An arginine on a helix of the target is the most distinctive feature of this site: three parts of the nanobody reach it at once. The target is a MoaD/ThiS family protein from Nitrososphaerota, a family of small sulfur carriers with a ubiquitin-like fold. Residues are numbered sequentially along each chain, not by an antibody scheme.

Target sequence: MRNMHLTEGDYRKVVVRILGPLREVEERGVMEISVESDMSLLDVLKRLPERLRERVLVNGDIAPDILVLVNNAELSCFESPKNIRVGVEDIREIVLIPVIHGG

Starting nanobody, the first running best: QVQLVESGGGSVQAGGSLRLSCAASGYTDSIFAMAWFRQAPGKGDERVAVIFTSSGSTNYADSVKGRFTISQDNAKNTVYLQMNSLKPEDTALYYCASESYGNYSGDYSNWGQGTQVTVSS

In silico complex, binder last:
């Protein structure tokens, strides 16, 4: 479908930065994901390539050993982190950092 | 691989309603999003609605906001387009498409053949 168009005003790209051991499953370190304003943060992460996605998401949720920054802010800075919307928060950059959990 | 089959098209008078169905089969667990597109005679293709099947988030073309509703059933293998207050401009071939997980470009990988909707004045 060569003449396909998304809804006007909703299309954008989000930069995803991948740090530390996550680069073993995604060597690029940086990628762009096409997004729409009504997509949630979890929807965006579901567009990651399979190996990276399966490391970052467990059962459809962010793995407990992955720190996520949205526009350089930790998820804890948001009232409803799982329901963060691309358009509402003007998401432009996501950073994924594997962390060591003190057990 | 996912196969998509549309149904529910037909002829109605302006102001009427139709409900389209898109039944998915095959590797349906791979489906991240489903969308309805339309192609009117002499015009390019337009995405009229999308649903991100896990989150339930939806988006609509401006031309159909308030009149069309995309939804999915509990089985998650069928997506619907409820079309209300139909106008002659809505006359088109309506077809569904699906996007699989891990498609960072957002491209649709599977397409149905379509169902015709004709709205007479």
């Amino acid at each position: 479908m060569r003449n396909m168009h998304l809804t006007e005003g909703d299309y954008r790209k989000v930069v995803v930065r991948i740090l530390g051991p996550l680069r073993e499953v995604e060597e690029r370190g940086v990628m762009e994901i096409s997004v729409e304003s009504d997509m949630s943060l979890l929807d965006v992460l579901k567009r990651l390539p399979e190996r990276l996605r399966e490391r970052v998401l467990v059962n459809g949720d962010i793995a407990p050993d992955i720190l996520v920054l949205v526009n350089n802010a930790e998820l804890s800075c948001f009232e409803s982190p799982k329901n963060i919307r691309v358009g509402v928060e003007d998401i432009r950059e996501i950073v994924l950092i594997p962390v060591i959990h003190g057990g | 691989q996912v196969q998509l089959v549309e149904s529910g098209g037909g002829s109605v008078q302006a102001g009427g309603s139709l409900r389209l169905s898109c039944a998915a089969s095959g590797y349906t667990d791979s489906i991240f999003a489903m969308a309805w597109f339309r192609q009117a005679p002499g015009k390019g293709d337009e995405r009229v609605a999308v649903i991100f099947t896990s989150s339930g988030s939806t988006n609509y073309a401006d031309s159909v906001k308030g009149r069309f509703t995309i939804s999915q059933d509990n089985a998650k293998n069928t997506v619907y387009l409820q079309m209300n207050s139909l106008k002659p401009e809505d006359t088109a071939l309506y077809y569904c498409a699906s996007e699989s997980y891990g498609n960072y470009s957002g491209d649709y990988s599977n397409w149905g053949q379509g169902t015709q909707v004709t709205v007479s004045s």

The arginine is target Arg47. In the starting model it formed a salt bridge with binder Glu99 in CDR3, lay against binder Phe32 in CDR1, and shared a backbone hydrogen bond with binder Tyr104. Next to it, target Lys46 met Phe32, Ser54 and Tyr101 of the binder, while target Met39 and Asp43 bordered Phe32 and Phe52. Every structure and binding effect described here was computed, and only experiments could confirm them.

### Variant 1: M34I/S55R

The substitutions were M34I in CDR1 and S55R in CDR2. Together they were predicted to be damaging, and the running best stayed in place. Met34 had no lasting contact with the target, whereas Ser55 hydrogen-bonded to target Asp43. The new complex could not be modelled reliably, so the fate of that bond is unknown. Arginine's charge could in principle suit Asp43, but its bulk may have been too much for a spot that had held a small serine. The pair does not show which substitution did the harm.

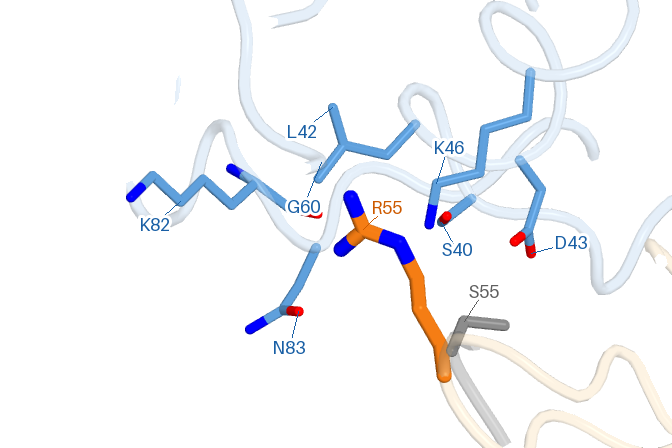
Close-up of S55R, with the old serine in gray, the new arginine in orange and target residues including Asp43 and Lys46 in blue, laid onto the earlier design's pose. Throughout, dashed lines are the polar contacts of just the one model drawn; the text goes by what most predictions agree on, which may be fewer bonds.

### Variant 2: E99L/N103D

Both substitutions, E99L and N103D, fell in CDR3. The variant scored below the running best, which was kept. Glu99 had made the salt bridge with target Arg47, and Asn103 had only grazed the same arginine. No trustworthy model of the new interface was obtained. Leucine carries no charge, so it could not have replaced the salt bridge, a likely part of the loss. The aspartate at 103 added a negative charge near Arg47, but any benefit was not enough to rescue the pair.

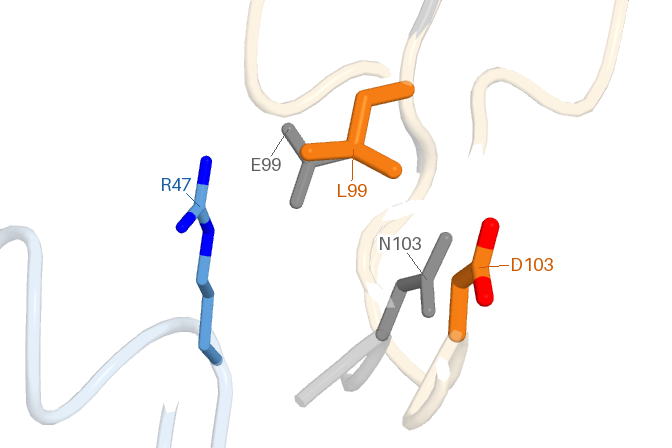
Close-up of E99L and N103D beside target Arg47, laid onto the earlier design's pose.

### Variant 3: F52L/Y104F

Here F52L in CDR2 was joined to Y104F in CDR3. Predicted affinity fell, and the running best was unchanged. Phe52 had rested against target Met39 and Asp43. Tyr104 had bonded through its backbone to the backbones of target Ser34 and Arg47, so losing its side-chain hydroxyl does not obviously explain the result. Leucine is greasy but lacks the flat aromatic ring of phenylalanine, which may have weakened the contact at 52. With the new arrangement uncertain, that remains a guess.

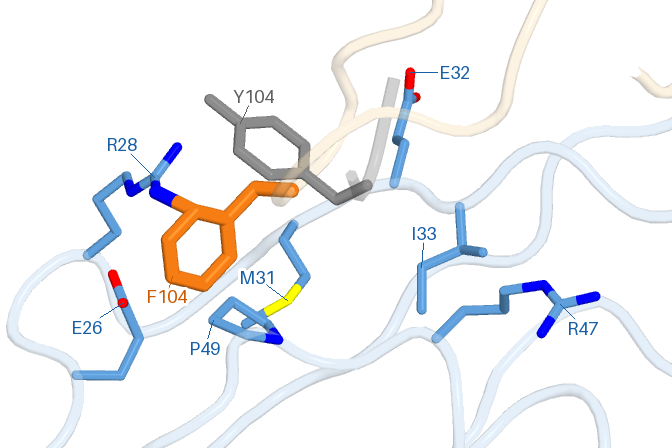
Close-up of Y104F, with target residues including Ser34's neighbour Ile33, Arg47 and Pro49.

### Variant 4: E99D/G102S

This CDR3 pair was E99D with G102S. It was predicted to be harmful and was not carried forward. Glu99 had held target Arg47 by a salt bridge, and Gly102 had paired backbone to backbone with target Lys46. Aspartate keeps the negative charge but is shorter than glutamate, so it may have reached Arg47 less well. The serine also put a side chain where there had been none. The model was too uncertain to tell these effects apart.

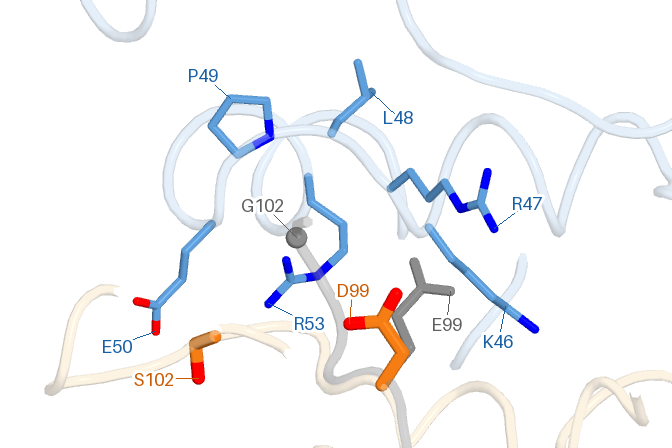
Close-up of G102S and E99D near target Lys46, Arg47 and Arg53, laid onto the earlier design's pose.

### Variant 5: F52V/G106E

F52V changed CDR2 and G106E changed CDR3. The modelled interface deteriorated, leaving the running best as it was. Phe52 had covered target Met39 and Asp43, while Gly106 had made only slight contact with target Arg47. Valine is much smaller than phenylalanine and probably could not cover the same surface. A glutamate near Arg47 might look attractive on charge alone, yet it did not offset whatever was lost. The new contacts could not be assigned with confidence.

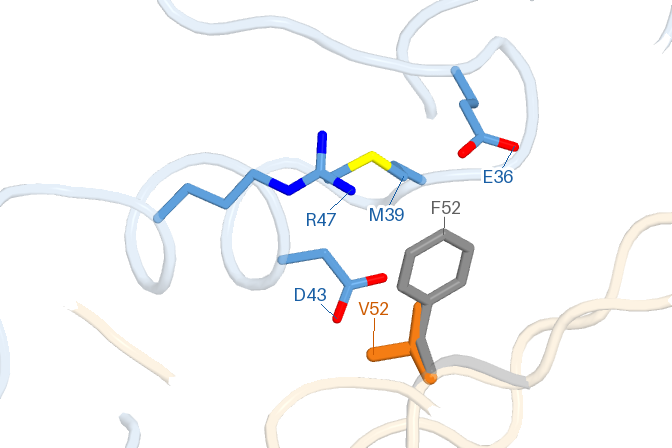
Close-up of F52V beside target Met39, Asp43 and Arg47, laid onto the earlier design's pose.

### Variant 6: F32D/T58Y

F32D altered CDR1 and T58Y altered CDR2. The variant scored below the running best and was set aside. Phe32 had been a broad contact, touching target Met39, Asp43, Lys46 and Arg47. Thr58 had lightly touched target Asp38. Aspartate is small and charged, so it probably gave up the nonpolar contact that phenylalanine had supplied, even with two basic residues nearby. No dependable model showed where either new side chain went, and the tyrosine may have contributed to the loss.

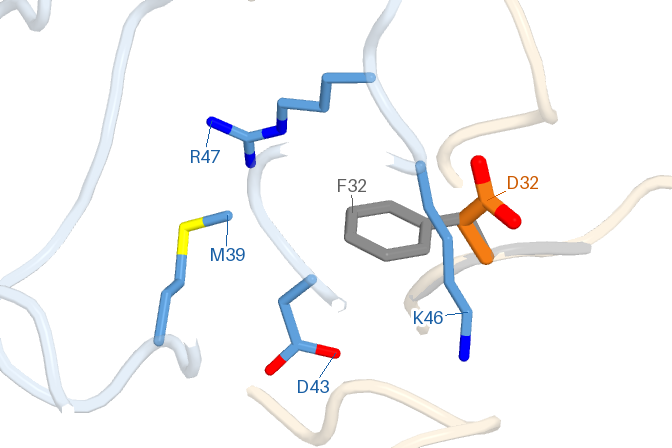
Close-up of F32D beside target Met39, Asp43, Lys46 and Arg47, laid onto the earlier design's pose.

### Variant 7: E99D/G106D

E99D appeared again, this time with G106D, also in CDR3. The combination was predicted to be damaging, so the running best stood. Before the change, Glu99 had bridged to target Arg47 and Gly106 had sat at the edge of the same residue. The variant placed two aspartates near one arginine, yet the extra charge brought no predicted gain. The shorter acid at 99 is a plausible cause, since E99D had now lost with two different partners, but neither variant tested it alone. The new interface was again unclear.

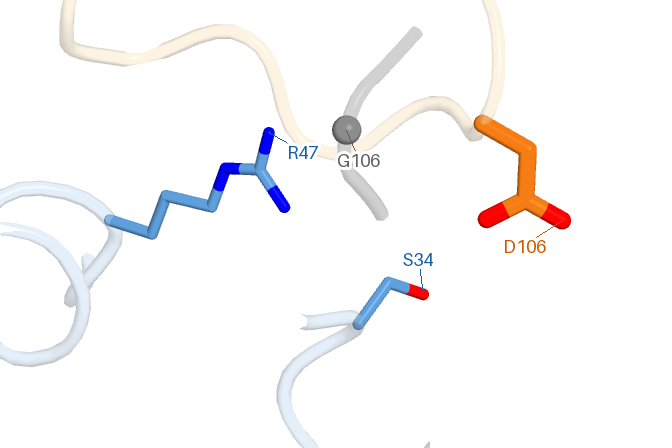
Close-up of G106D near target Ser34 and Arg47, laid onto the earlier design's pose.

### Variant 8: F32Q/S54E

The substitutions were F32Q in CDR1 and S54E in CDR2. Predicted affinity fell, and neither was kept. Phe32 had spread over target Met39, Asp43, Lys46 and Arg47, and Ser54 had hydrogen-bonded to target Lys46. Glutamine is polar and has no ring, so it was probably a poor stand-in for phenylalanine. Glutamate at 54 could in principle have paired with Lys46, but no reliable model showed whether it did.

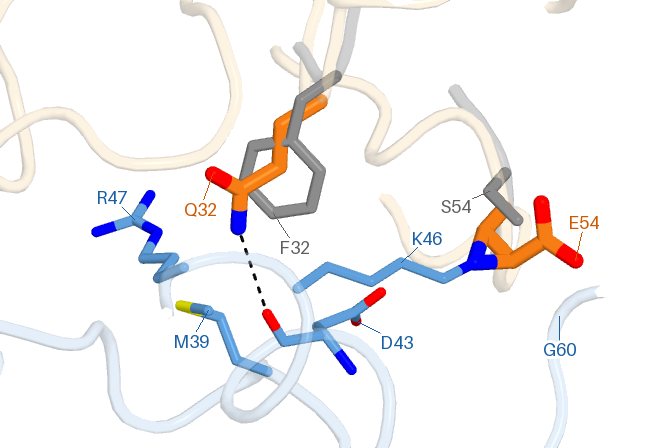
Close-up of F32Q and S54E beside target Met39, Asp43, Lys46 and Arg47.

### Variant 9: F32I/S54D

This variant combined F32I in CDR1 with S54D in CDR2. It scored above the running best and replaced it. Ile32 kept contact only with target Lys46, losing the reach of phenylalanine to Met39, Asp43 and Arg47. Asp54, however, turned the serine's hydrogen bond to Lys46 into a salt bridge. Elsewhere, binder Ser57 settled against target Asp38, and binder Trp111 lost its contact with target Met1. The new pairing of opposite charges probably outweighed the thinner contact at 32, although the two substitutions were not separated.

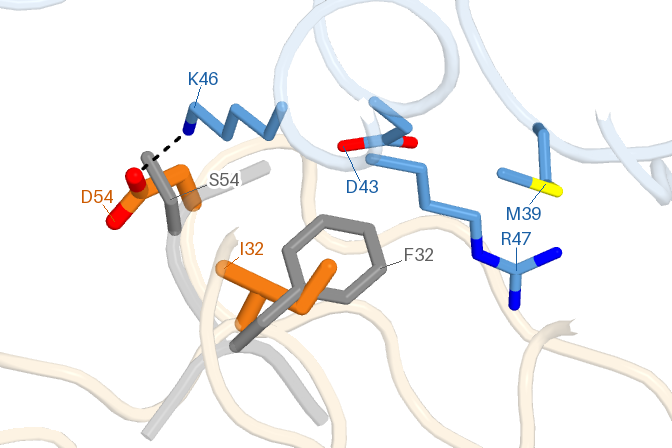
Close-up of F32I and S54D beside target Met39, Asp43, Lys46 and Arg47.

### Variant 10: E99V/G102D

Built on the new running best, this variant carried E99V and G102D in CDR3. It scored far below its parent and was dropped. Glu99 had still been bridged to target Arg47, and Gly102 still paired through its backbone with target Lys46. Valine is uncharged, so the salt bridge could not survive, which may account for much of the fall. The effect of Asp102 cannot be separated from it, and the modelled arrangement was not reliable.

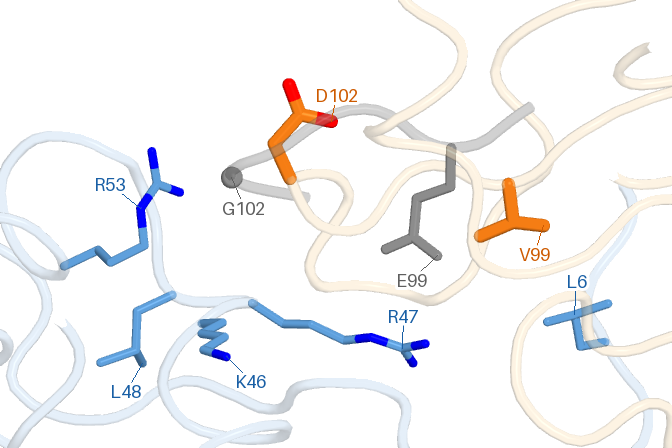
Close-up of G102D and E99V near target Leu6, Lys46, Arg47 and Arg53.

### Variant 11: T58D/G106N

T58D in CDR2 was paired with G106N in CDR3. The pair was predicted to be strongly harmful, and the running best was retained. Both original residues had been marginal: Thr58 brushed target Asp38, and Gly106 brushed target Arg47. Aspartate at 58 would have set a negative charge near the negative Asp38, and repulsion is a reasonable suspicion. The new contacts were not resolved, and Asn106 may share the blame.

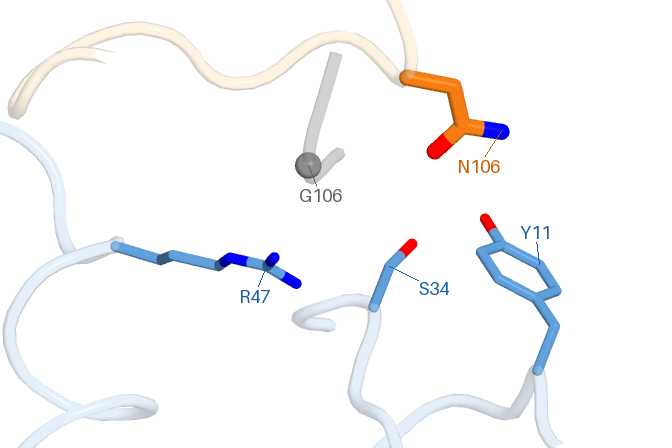
Close-up of G106N near target Tyr11, Ser34 and Arg47, laid onto the earlier design's pose.

### Variant 12: Y101W/G106L

Two CDR3 substitutions were joined here, Y101W and G106L. Predicted affinity dropped sharply, and the variant was rejected. Tyr101 had lain against target Lys46 and Arg53, while Gly106 had only slight contact with target Arg47. Both replacements were bulkier than the originals, and the loop may have had no room for them. Without a dependable model, it is unclear which one mattered more.

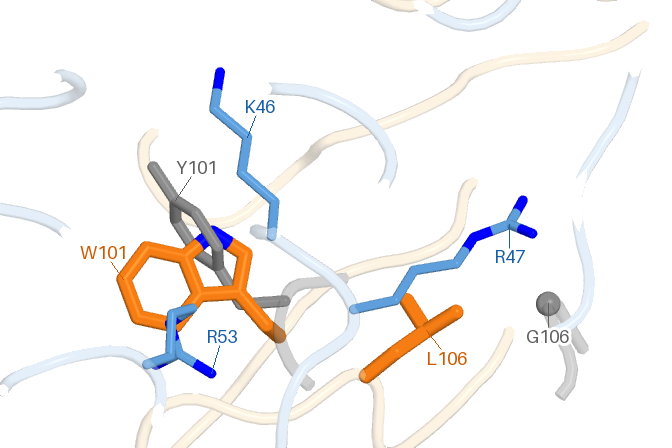
Close-up of Y101W and G106L beside target Lys46, Arg47 and Arg53, laid onto the earlier design's pose.

### Variant 13: S105M/Y108R

S105M and Y108R both lay in CDR3. The variant scored below the running best, which did not change. Ser105 had hydrogen-bonded through its backbone to target Ser34, and Met105 made no lasting contact. Position 108 had none before or after. The nanobody also settled in a different position on the target, so a residue-by-residue comparison explains little. The larger methionine may have disturbed the loop, but the contacts do not establish this.

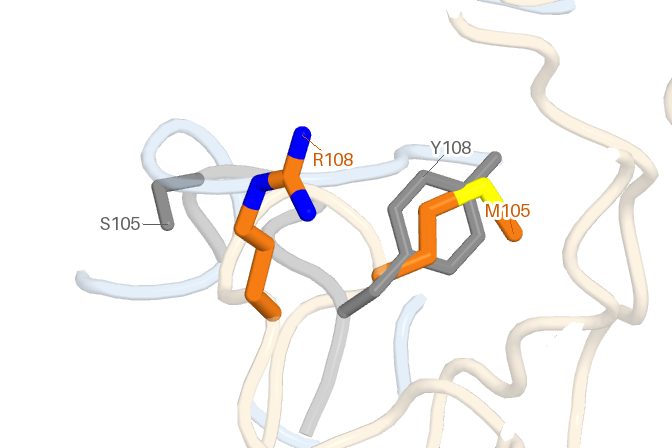
Close-up of S105M and Y108R, with the old binder laid onto the new pose and no target residue near enough to be drawn.

### Variant 14: F52Y/N59Y

F52Y and N59Y both changed CDR2. Together they were predicted to be severely damaging, and neither was carried forward. Phe52 had rested on target Met39 and Asp43, and Asn59 had hydrogen-bonded to target Asp10. Tyr52 kept the ring and added a hydroxyl, while Tyr59 replaced a small amide with a large aromatic side chain. That extra size may have broken the contact with Asp10, but the new interface was too uncertain to confirm it.

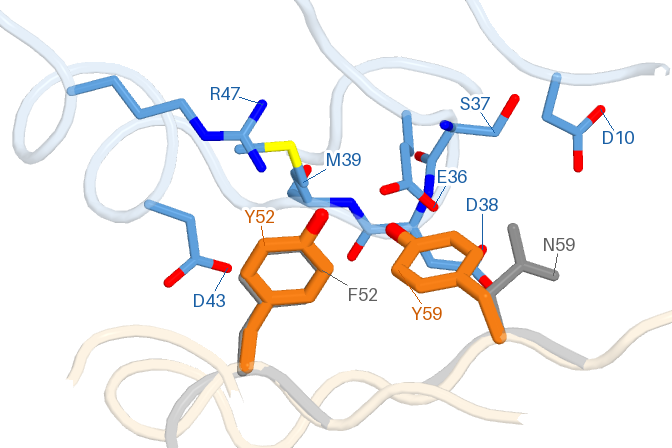
Close-up of F52Y and N59Y near target Asp10, Asp38, Met39 and Asp43, laid onto the earlier design's pose.

### Variant 15: I32F/S105T

I32F restored the original CDR1 residue, and S105T changed CDR3. The modelled interface improved, and this variant became the running best. Phe32 again touched target Met39, Asp43, Lys46 and Arg47, where Ile32 had reached only Lys46. Thr105 kept the backbone hydrogen bond to target Ser34 and added one to Tyr11. Binder Tyr104 also gained contact with target Met31, while Ser57 and Tyr101 lost theirs with Asp38 and Arg53. The broad aromatic surface at 32 probably helped, though S105T may have contributed too.

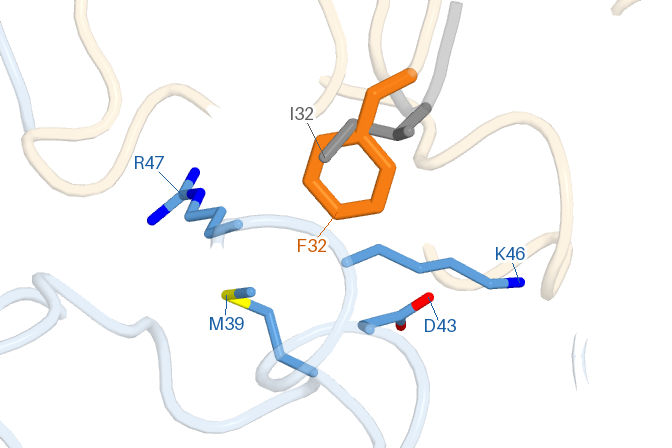
Close-up of I32F beside target Met39, Asp43, Lys46 and Arg47.

### Variant 16: S57T/Y104P

S57T in CDR2 was combined with Y104P in CDR3. The variant scored far above the running best and took its place. Ser57 had used its side chain to hydrogen-bond to the backbone of target Asp38. Thr57 instead lay against Asp38 and hydrogen-bonded to target Arg85. Pro104 kept the backbone bond with target Ser34, exchanged Met31 for Pro49, and lost the backbone bond with Arg47, which neighbouring Asn103 took up. A compact, nonpolar proline probably suited Pro49, but the large gain belongs to the pair.

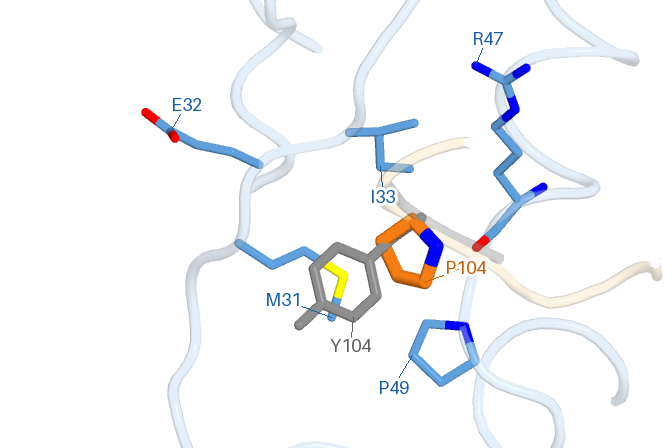
Close-up of Y104P near target Met31, Arg47 and Pro49.

### Variant 17: F52P/D107E

F52P in CDR2 came with D107E in CDR3. The pair was predicted to be highly damaging, and the running best was kept. Phe52 had covered target Met39 and Asp43, whereas Pro52 made only a light touch on Asp43. Phe32 lost Met39 and Arg47, and Ser55 lost its hydrogen bond to Asp43. New contacts from Asn59 to Asp38 and from Tyr101 to Arg53 did not compensate, nor did Glu107's faint contact with Asn3. Proline's smaller, non-aromatic side chain probably left this patch poorly covered.

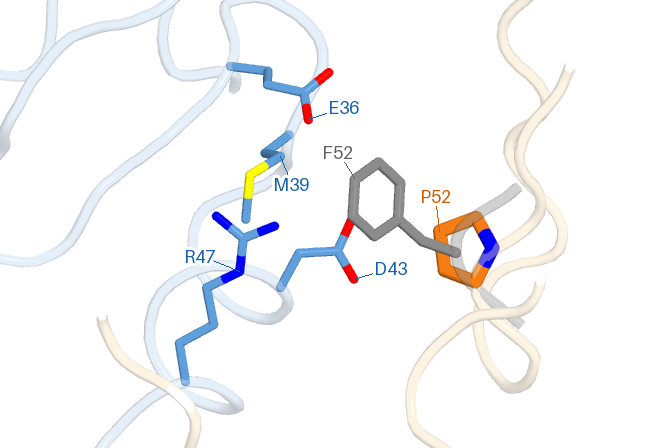
Close-up of F52P near target Glu36, Met39, Asp43 and Arg47.

### The overall best

The best design was the S57T/Y104P variant, which also carried S54D and S105T and had phenylalanine back at 32. It scored far above the starting nanobody, with moderate confidence in its modelled interface.

Best nanobody: QVQLVESGGGSVQAGGSLRLSCAASGYTDSIFAMAWFRQAPGKGDERVAVIFTDSGTTNYADSVKGRFTISQDNAKNTVYLQMNSLKPEDTALYYCASESYGNPTGDYSNWGQGTQVTVSS

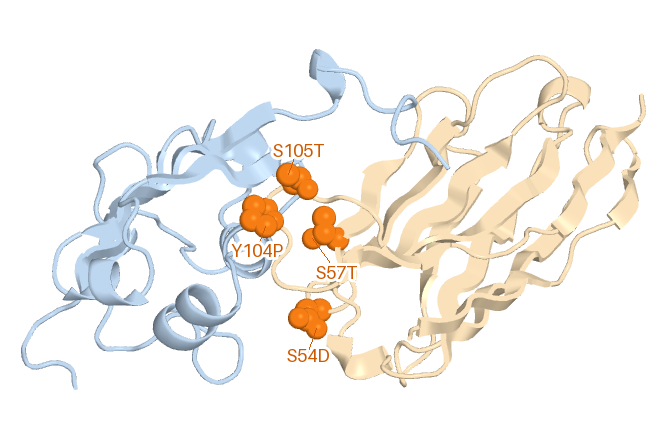
The whole best complex, with the target in pale blue, the binder in pale orange and the side chains that differ from the start as orange spheres.

### What this target wants from a binder

The predictions favored an aromatic residue over target Met39, Asp43, Lys46 and Arg47. Phenylalanine at binder position 32 filled that role. Aspartate and glutamine lost there in mixed pairs, while isoleucine was acceptable alongside S54D. Position 52 also favored phenylalanine: leucine, valine, tyrosine and proline all appeared in losing pairs.

The basic pair on the target's helix called for acids of suitable length. Glu99 facing Arg47 was the steadiest choice, since every variant with aspartate, leucine or valine there lost. Asp54 facing Lys46 accompanied a gain, whereas glutamate at 54 was tested only beside the unfavorable-looking F32Q.

Around these anchors, the predictions favored small or compact residues. Ser55 bonded to Asp43, Thr57 reached Asp38 and Arg85, and Pro104 lay against Pro49. Thr105 added a backbone bond to Tyr11, and Tyr101 stayed against Lys46. Glycine looked safest at 102 and 106, where every replacement lost, though always with a partner. Bulk at 59 and either tyrosine or a negative charge at 58 also looked risky. Because substitutions were always paired, these single-position lessons remain provisional.